Varying a helical minibinder against UPF0235 protein Dred_0717

An exposed sheet of beta strands poses an awkward chemical problem for a binder. On the UPF0235 protein Dred_0717, the strands and neighbouring loops of the site mix hydrophobic side chains with lysines, arginines and acidic residues. A partner has to cover the greasy parts without cutting the charges off from water, unless it can offer them polar contacts in return.

The target sequence was: MFDIKEDQNGVVVKVRVQPRASKNSLAGEMEGALKVRLTAPPVDGAANEACCKFFGELFGVAKSKVEIIAGHTGRNKLVHIQGVTEKQARFILK

The starting design, a 92-residue minibinder, was: GDPRRARGLLRLHARTHRALKALRRQVAAAVAGGDQRRAERLYRKAVRVFSRFSLAAERHAAKGIISERLEAELLNRLHDVFASAYQILQSQ

Co-folded model of the target and the binder:
């Protein structure tokens, strides 16, 4: 089960990114973290940009409402998504 | 995995966890004192401290010194500090 922490503005999720995948997709759970496959290469911030775009599309919020709050330089990231409740996030990410 | 090969990483984890908690307290103090710019600088330092550990853990997992499961467990403990620190930073 994913670790999701709701705050007054949205949710924080733990994300583990696998870059250079054949398609962007959800890939299950590891130790409370959401596994996410992204097509972006692992360099120059492309994975972070792709991660924000992916979650924006998934949750139906603008990309600017998705922020990497920790883990910018590695595959293990904390992501904040504005305008989403924990219940909504669990329904969408199930 | 050989526990001795992971010993340095586990010591770094403990130091990192303590440093992040100290930085969270400093963020809280800066916010309470109305110094949002200082709070943001302290939070960015916490991001750098986390990043050093995260990359080291990734390298150890890539070399087979620790499992991906242990890598994730170590990072989970640090992520909770960040979630808390982020909430404090955004409380203004």
């Amino acid at each position: 089960m994913f670790d999701i922490k709701e705050d007054q503005n949205g949710v924080v999720v733990k994300v583990r990114v696998q870059p250079r995948a054949s398609k962007n997709s959800l890939a299950g759970e590891m130790e409370g973290a959401l596994k996410v496959r992204l097509t972006a290469p692992p360099v120059d911030g492309a994975a972070n940009e792709a991660c924000c775009k992916f979650f924006g599309e998934l949750f139906g919020v603008a990309k600017s409402k998705v922020e990497i709050i920790a883990g910018h330089t590695g595959r293990n990231k904390l992501v904040h998504i504005q305008g989403v409740t924990e219940k909504q996030a669990r329904f969408i990410l199930k | 995995g050989d526990p001795r090969r992971a010993r340095g990483l586990l010591r770094l984890h403990a130091r990192t966890h303590r440093a992040l908690k100290a930085l969270r307290r400093q963020v809280a103090a800066a916010v309470a004192g109305g110094d949002q710019r200082r709070a943001e600088r302290l939070y960015r330092k916490a991001v750098r401290v986390f990043s050093r550990f995260s990359l080291a853990a990734e390298r150890h997992a890539a070399k087979g010194i620790i499992s991906e499961r242990l890598e994730a467990e170590l990072l989970n403990r640090l992520h909770d500090v960040f979630a808390s620190a982020y909430q404090i930073l955004q409380s203004q």

Each round tested a variant of the current lead, the best design up to that point. All structures and outcomes were computed, and none was measured experimentally.

Introducing Leu75Ile into the binder's third helix greatly raised its predicted affinity. The starting design could not be placed reliably on the target, whereas the variant took up a defined position with Ile75 against target Asn76. Isoleucine matches leucine in size but branches closer to the backbone, so the gain may have come from shape. This variant became the current lead.

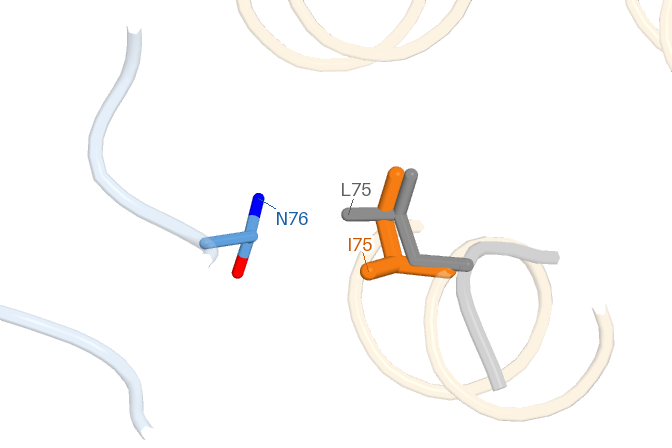
Leu75Ile beside target Asn76, with the old side chain in gray, the new one in orange and the target residue in blue. Throughout, dashed lines are the polar contacts of just the one model drawn; the text goes by what most predictions agree on, which may be fewer bonds.

When Ala83Phe was introduced, the computed verdict for binding was impairment, and alanine stayed. In the third helix, Ala83 had only grazed target Lys5, Val12 and Leu78. The ring pressed against Lys5 and Val12, but hydrogen bonds disappeared elsewhere, from the backbone of binder Asn76 to target Lys14 and from binder Tyr86 to target Glu67. The added bulk probably nudged the helix out of place.

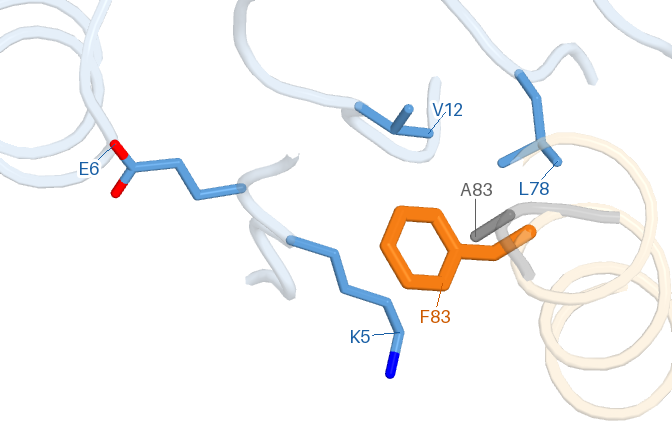
Ala83Phe with target Lys5, Glu6, Val12 and Leu78.

Ile75Tyr pushed predicted binding sharply downward, so Ile75 was retained. Tyrosine still lay against target Asn76, but the surroundings rearranged. Binder Phe50 moved its contact from target Gly71 to Ala70, binder Ser51 switched its hydrogen bond from target Thr73 to the Gly71 backbone, and binder Ala72 lost target Met30. The large ring seemed to fit only by shifting the interface.

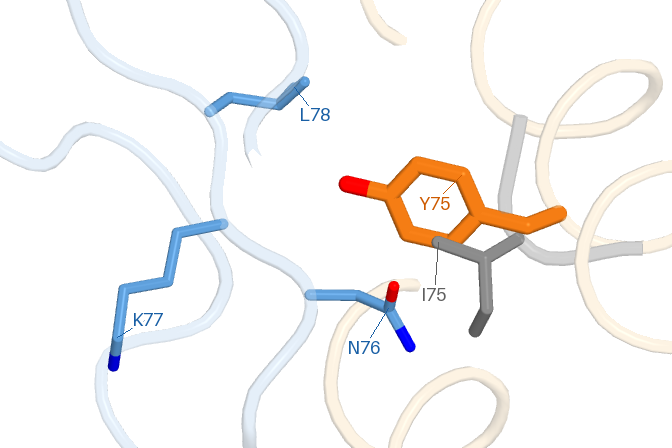
Ile75Tyr with target Asn76, Lys77 and Leu78.

Introducing Glu58Arg/Glu73Ser greatly lowered the modelled affinity, and the pair was dropped. Binder Glu58, in the second helix, had rested against target Arg75, while binder Glu73, in the third, had touched the similarly charged target Glu31. The variant had no dependable binding arrangement. An arginine facing Arg75 could have been repelled, although this round did not separate the two mutations.

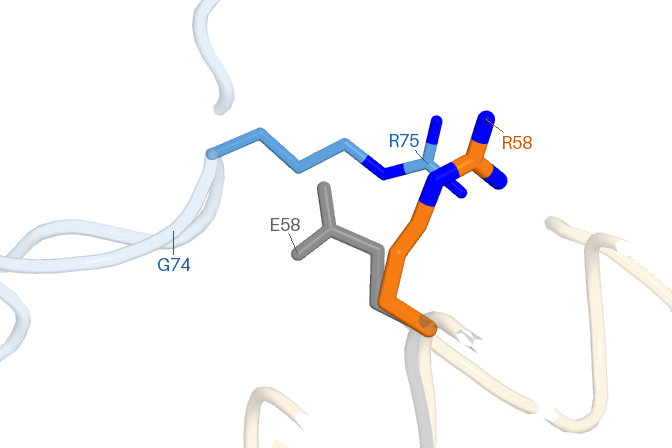
Glu58Arg, laid onto the earlier design's pose, with target Gly74 and Arg75.

With Glu58Tyr/His79Thr, the predicted verdict was severe impairment, leaving the current lead unchanged. Tyr58 still met target Arg75 but offered no negative charge. His79, in the third helix, had spanned target Lys14, Asn76, Lys77 and Leu78, whereas threonine reached only Lys14, to which it hydrogen-bonded. Among other shifts, binder Glu68 gained a salt bridge to target Arg75 and binder Asp80 lost one to target Lys5. Either the missing charge or the reduced coverage could have been responsible.

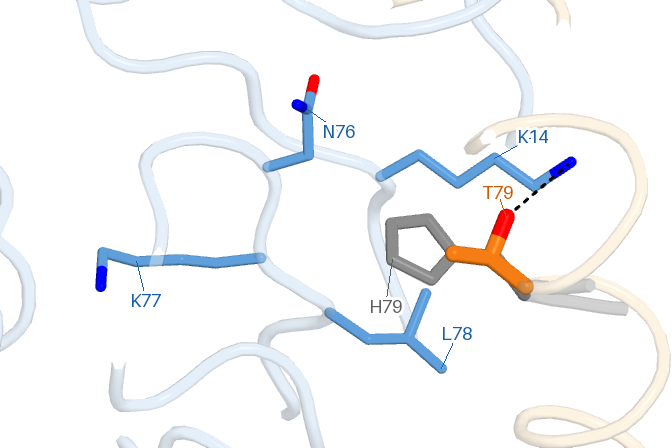
His79Thr with target Lys14, Asn76, Lys77 and Leu78.

Ala83Lys drove computed binding far downward and was discarded. Alanine's light contact with target Lys5, Val12 and Leu78 gave way to a complex too uncertain to interpret. A positive charge near Lys5 may have added to the cost, but since neutral phenylalanine had also fared poorly, the simplest shared explanation was a shortage of room.

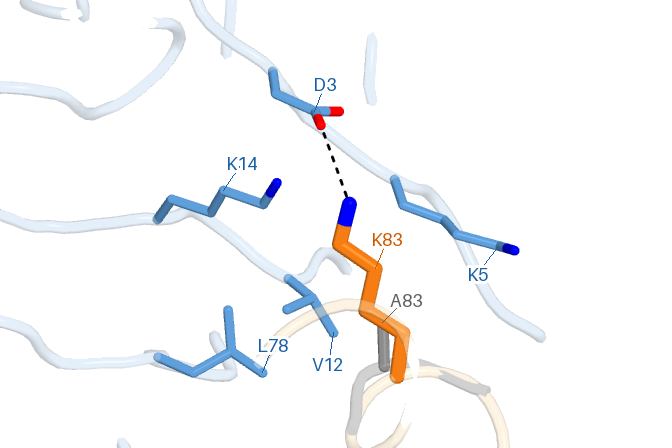
Ala83Lys with target Asp3, Lys5, Val12, Lys14 and Leu78.

Putting Glu71Asn into the third helix lowered the expected affinity by a wide margin, so Glu71 remained. The glutamate had formed salt bridges with target Arg16 and Arg75 and a hydrogen bond with target Asn76. With the shorter, neutral asparagine, the binder found no convincing position. A carboxylate within reach of these arginines appeared to anchor the complex.

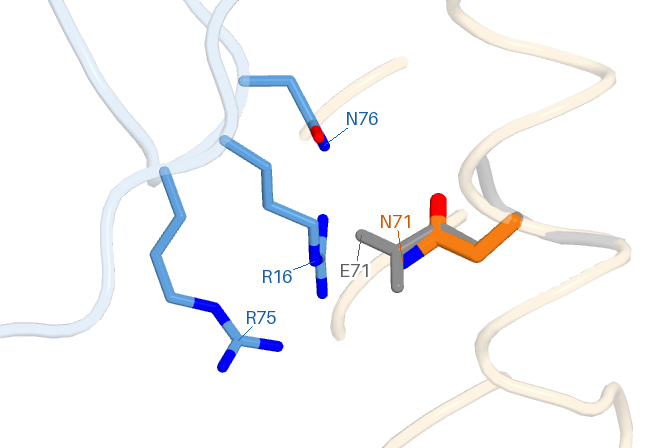
Glu71Asn with target Arg16, Arg75 and Asn76.

When Glu73Arg/Asn76Gly was introduced into the third helix, the computed verdict was improvement, and both mutations entered the current lead. Arg73 replaced a like-charge contact with a salt bridge to target Glu31. Binder Gly76 gave up the asparagine side chain's hydrogen bond and packing with target Lys14, but preserved the backbone hydrogen bond. Relief of repulsion was a plausible cause, though neither mutation was tested alone.

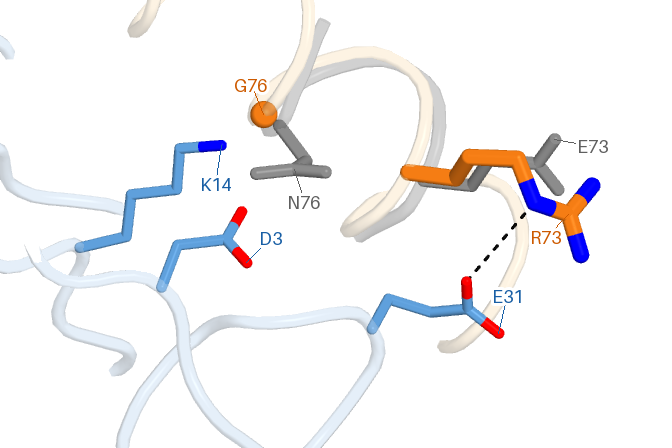
Glu73Arg/Asn76Gly with target Asp3, Lys14 and Glu31.

Arg73Trp moved predicted binding essentially nowhere, and arginine was kept. Tryptophan lay against target Glu31 without the salt bridge, and binder Arg77 came close to the similarly charged target Lys14. The bridge therefore looked dispensable. If position 73 had contributed to the previous gain, removing its negative charge may have mattered more than supplying a positive one.

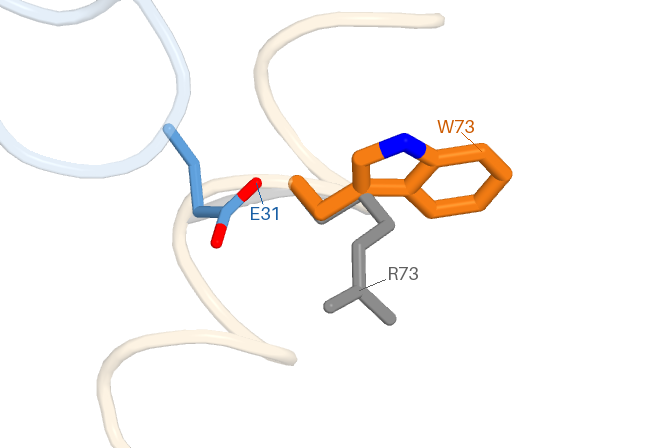
Arg73Trp with target Glu31.

Introducing Glu58Trp strongly reduced the modelled affinity, and it was rejected. In the current lead, Glu58 nestled against target Gly74 and Arg75 and hydrogen-bonded to the Arg75 backbone. The tryptophan variant yielded no trustworthy complex. A bulky, uncharged ring was presumably a poor substitute for a carboxylate beside this basic loop.

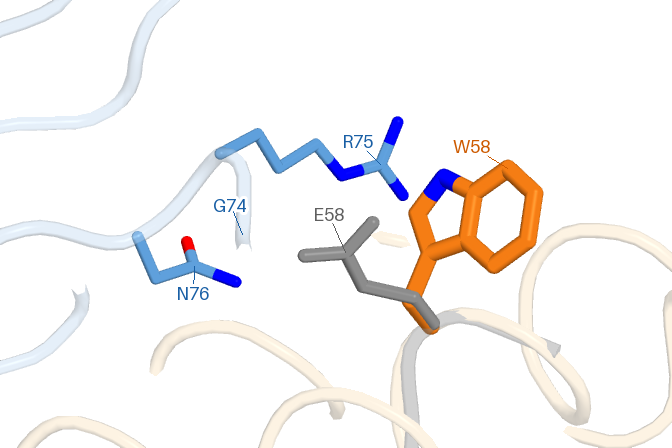
Glu58Trp, laid onto the earlier design's pose, with target Gly74, Arg75 and Asn76.

For Asp80Gln, the predicted verdict was impairment, so aspartate stayed. From the third helix, Asp80 had made salt bridges to target Lys5 and Lys14 while sitting near target Asp3. Glutamine removed that acidic mismatch but merely brushed Lys14. Attraction to the lysines had apparently outweighed the repulsion, a reminder to judge a charge by all its neighbours.

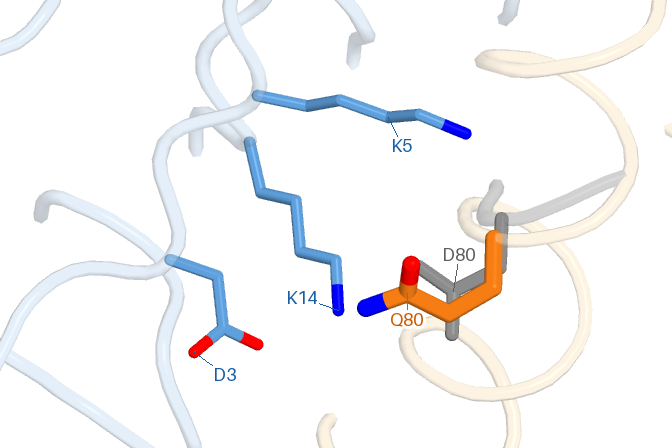
Asp80Gln with target Asp3, Lys5 and Lys14.

Phe82Met pushed computed binding upward and was carried forward. In the third helix, Phe82 had leaned on target Ala70, whereas methionine only skimmed Ala70 and Leu78. The gains appeared further along, where binder Ala83 settled onto target Val12 and binder Gln87 formed hydrogen bonds with target Asp7 and the Lys5 backbone. A slimmer, more flexible side chain may have let this stretch of helix sit closer.

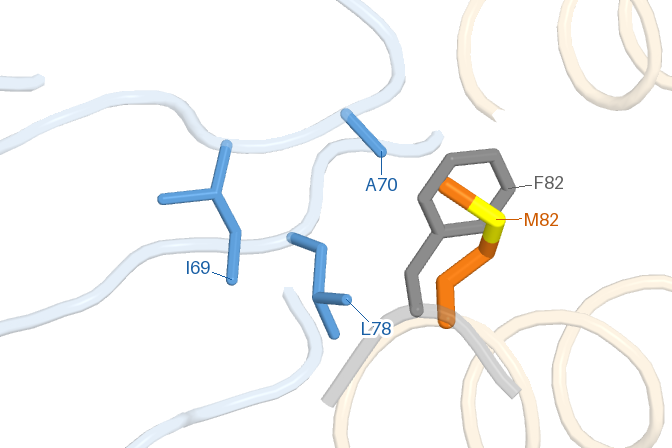
Phe82Met with target Ile69, Ala70 and Leu78.

Introducing Glu58Ile greatly lowered the predicted affinity, and glutamate was retained. Glu58 had touched target Gly74 and Arg75 and hydrogen-bonded to the latter's backbone, but the isoleucine variant could not be positioned with any certainty. Because isoleucine is much smaller than tryptophan, bulk alone seemed an unlikely explanation for the losses at this position. What the replacements so far shared was the absence of a carboxylate.

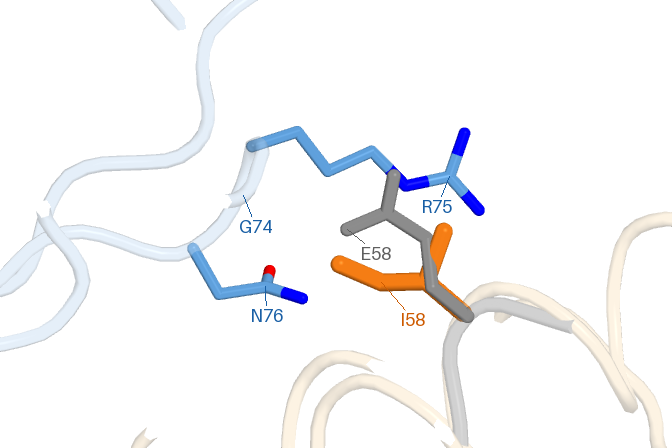
Glu58Ile, laid onto the earlier design's pose, with target Gly74, Arg75 and Asn76.

When Tyr86Phe/Gln87Val was introduced near the end of the third helix, the computed verdict was no real change, and the pair was not adopted. Phe86 preserved the ring's contacts with target Ile69 and His80 but lost the hydrogen bond to target Glu67. Gln87 had hydrogen-bonded to target Asp7 and the Lys5 backbone and touched Val12, whereas valine simply rested against Lys5 and Asp7. These polar bonds may have been worth little, since water can satisfy the same groups.

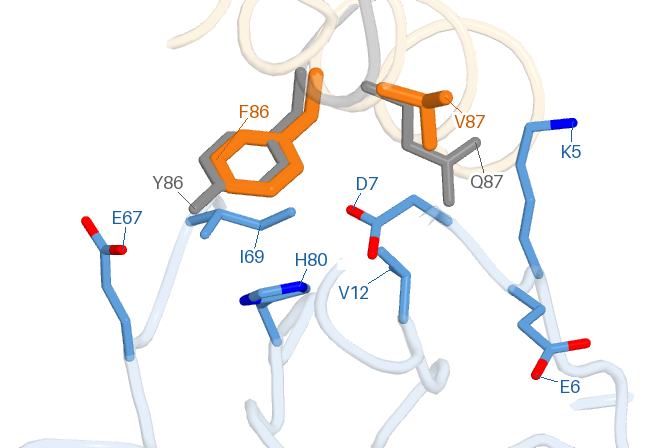
Tyr86Phe/Gln87Val with target Lys5, Glu6, Asp7, Val12, Glu67, Ile69 and His80.

Gln87Asp pushed modelled binding neither up nor down to any real extent, so glutamine stayed. Aspartate lost both hydrogen bonds and the contact with target Val12, and it placed a negative charge against target Asp7. Elsewhere, binder Arg69 reached target Met30 and binder Met82 closed onto target Ala70. Those contacts may have offset the losses, or position 87 may simply have contributed little.

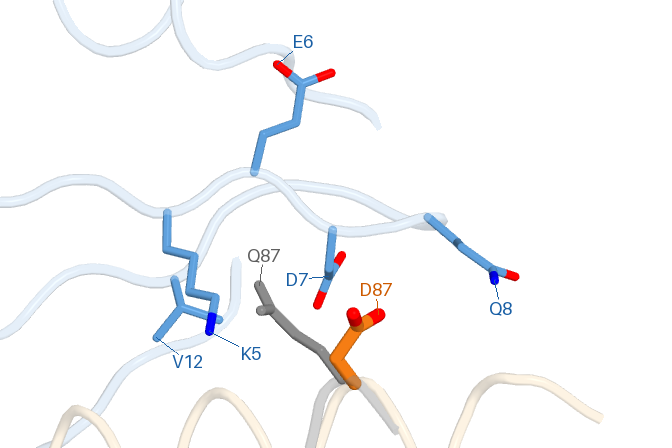
Gln87Asp with target Lys5, Glu6, Asp7, Gln8 and Val12.

Introducing Leu55Met into the second helix kept the expected affinity about level, and the current lead stood. Leucine had made only glancing contact with target Thr73 and Gly74, and methionine just brushed Thr73. Exchanging two similarly sized hydrophobic side chains probably mattered little because neither engaged this loop closely.

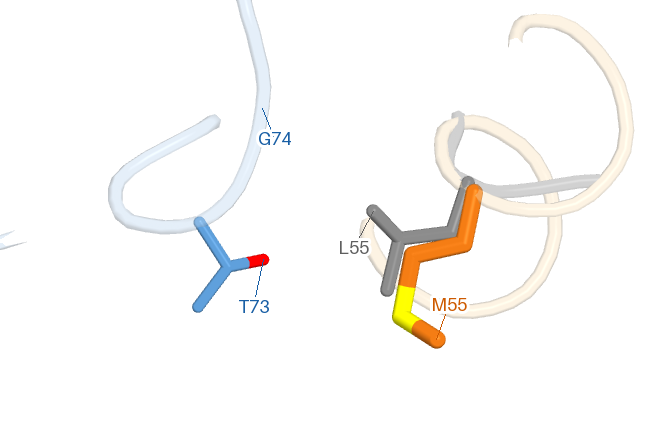
Leu55Met with target Thr73 and Gly74.

With Ala72Asn, the predicted verdict was little or no change, and alanine remained. In the third helix, Ala72 had lain against target Met30 and Glu31. Asparagine kept both contacts and added hydrogen bonds to target Arg16 and the Met30 backbone, while binder Glu68 came to rest against Arg16. The extra contacts brought no clear benefit, perhaps because they only repaid the cost of stripping water from the amide.

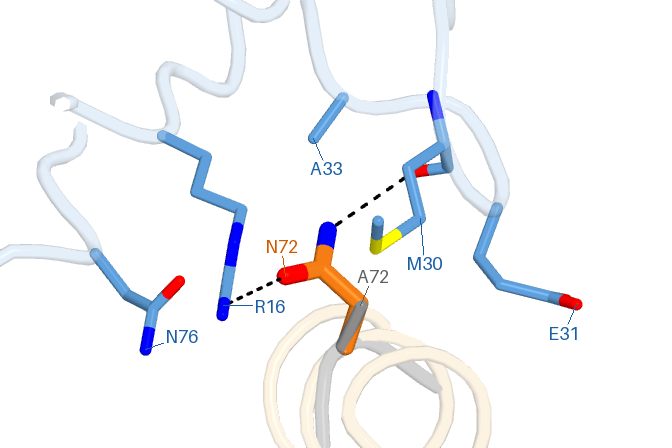
Ala72Asn with target Arg16, Met30, Glu31, Ala33 and Asn76.

Glu58Asp left computed binding roughly where it was and was not carried forward. In place of glutamate's contacts with target Gly74 and Arg75, the shorter acid formed a salt bridge with target Arg16 and a hydrogen bond with target Asn76. That asparagine also gained a hydrogen bond from binder Ser54 and lost one from binder Glu71, and binder Phe50 left target Ala70. Aspartate was the only tolerated replacement at position 58, which suggested that negative charge mattered more than the exact partners.

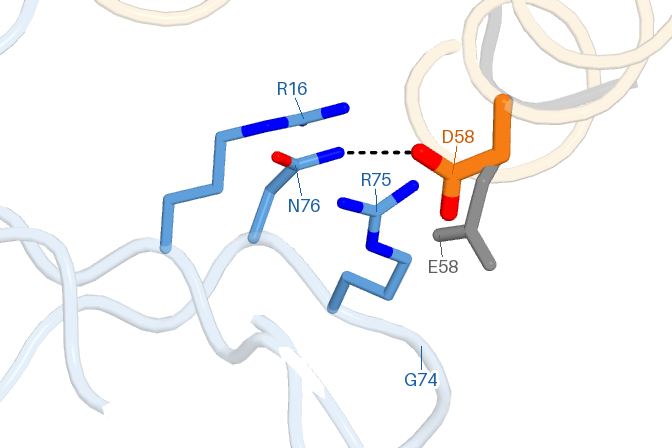
Glu58Asp with target Arg16, Gly74, Arg75 and Asn76.

Introducing Val47Leu/Gln87Val kept the predicted affinity much the same, and neither mutation was adopted. In the second helix, Val47 had grazed target Ile69, Ala70 and His72. The longer leucine made firmer contact with Ala70, while binder Phe50 lost target Gly71. Val87 again exchanged glutamine's hydrogen bonds for simple contact with target Lys5 and Asp7. Small gains and losses may have cancelled.

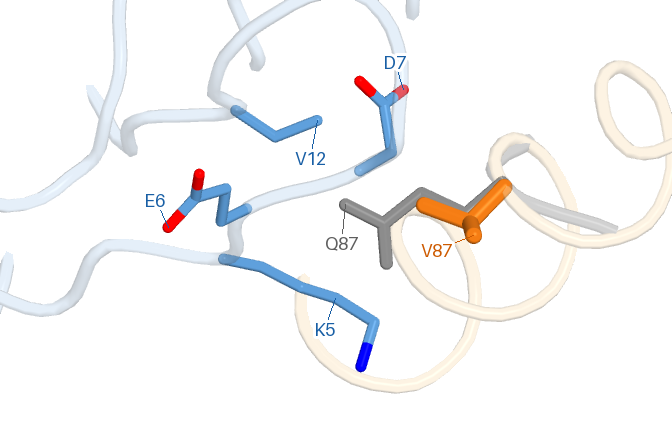
Gln87Val with target Lys5, Glu6, Asp7 and Val12.

The best design overall was Glu73Arg/Leu75Ile/Asn76Gly/Phe82Met, which ranked far above the start and had a confidently predicted interface. Its sequence was: GDPRRARGLLRLHARTHRALKALRRQVAAAVAGGDQRRAERLYRKAVRVFSRFSLAAERHAAKGIISERLEARLIGRLHDVMASAYQILQSQ

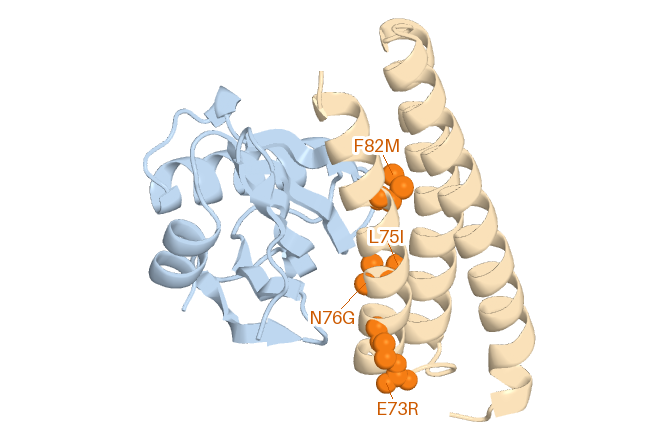
The whole final complex, with the target in pale blue, the binder in pale orange and the side chains that differ from the start as orange spheres.

The predictions favored a binder that laid its third helix on the target's strands, supported by the second, and met the basic side chains with acids. That meant Glu71 for target Arg16 and Arg75, glutamate or aspartate at binder position 58 near the same patch, and Asp80 for target Lys14. Every variant that removed one of these charges fared worse.

For shape, they favored Ile75 against target Asn76, a small Ala83 over target Val12, and methionine rather than phenylalanine at position 82. Binder His79 covered a broad stretch of the sheet and looked worth keeping, though it was never changed alone. A non-acidic residue at 73, facing target Glu31, was favored in combination with Gly76. Binder positions 47, 55, 72 and 87 tolerated the replacements tried, as did 86 with its aromatic ring preserved. The changes to avoid, by these predictions, were loss of the acids at 58, 71 and 80, a large ring at 75, and long or bulky side chains at 83.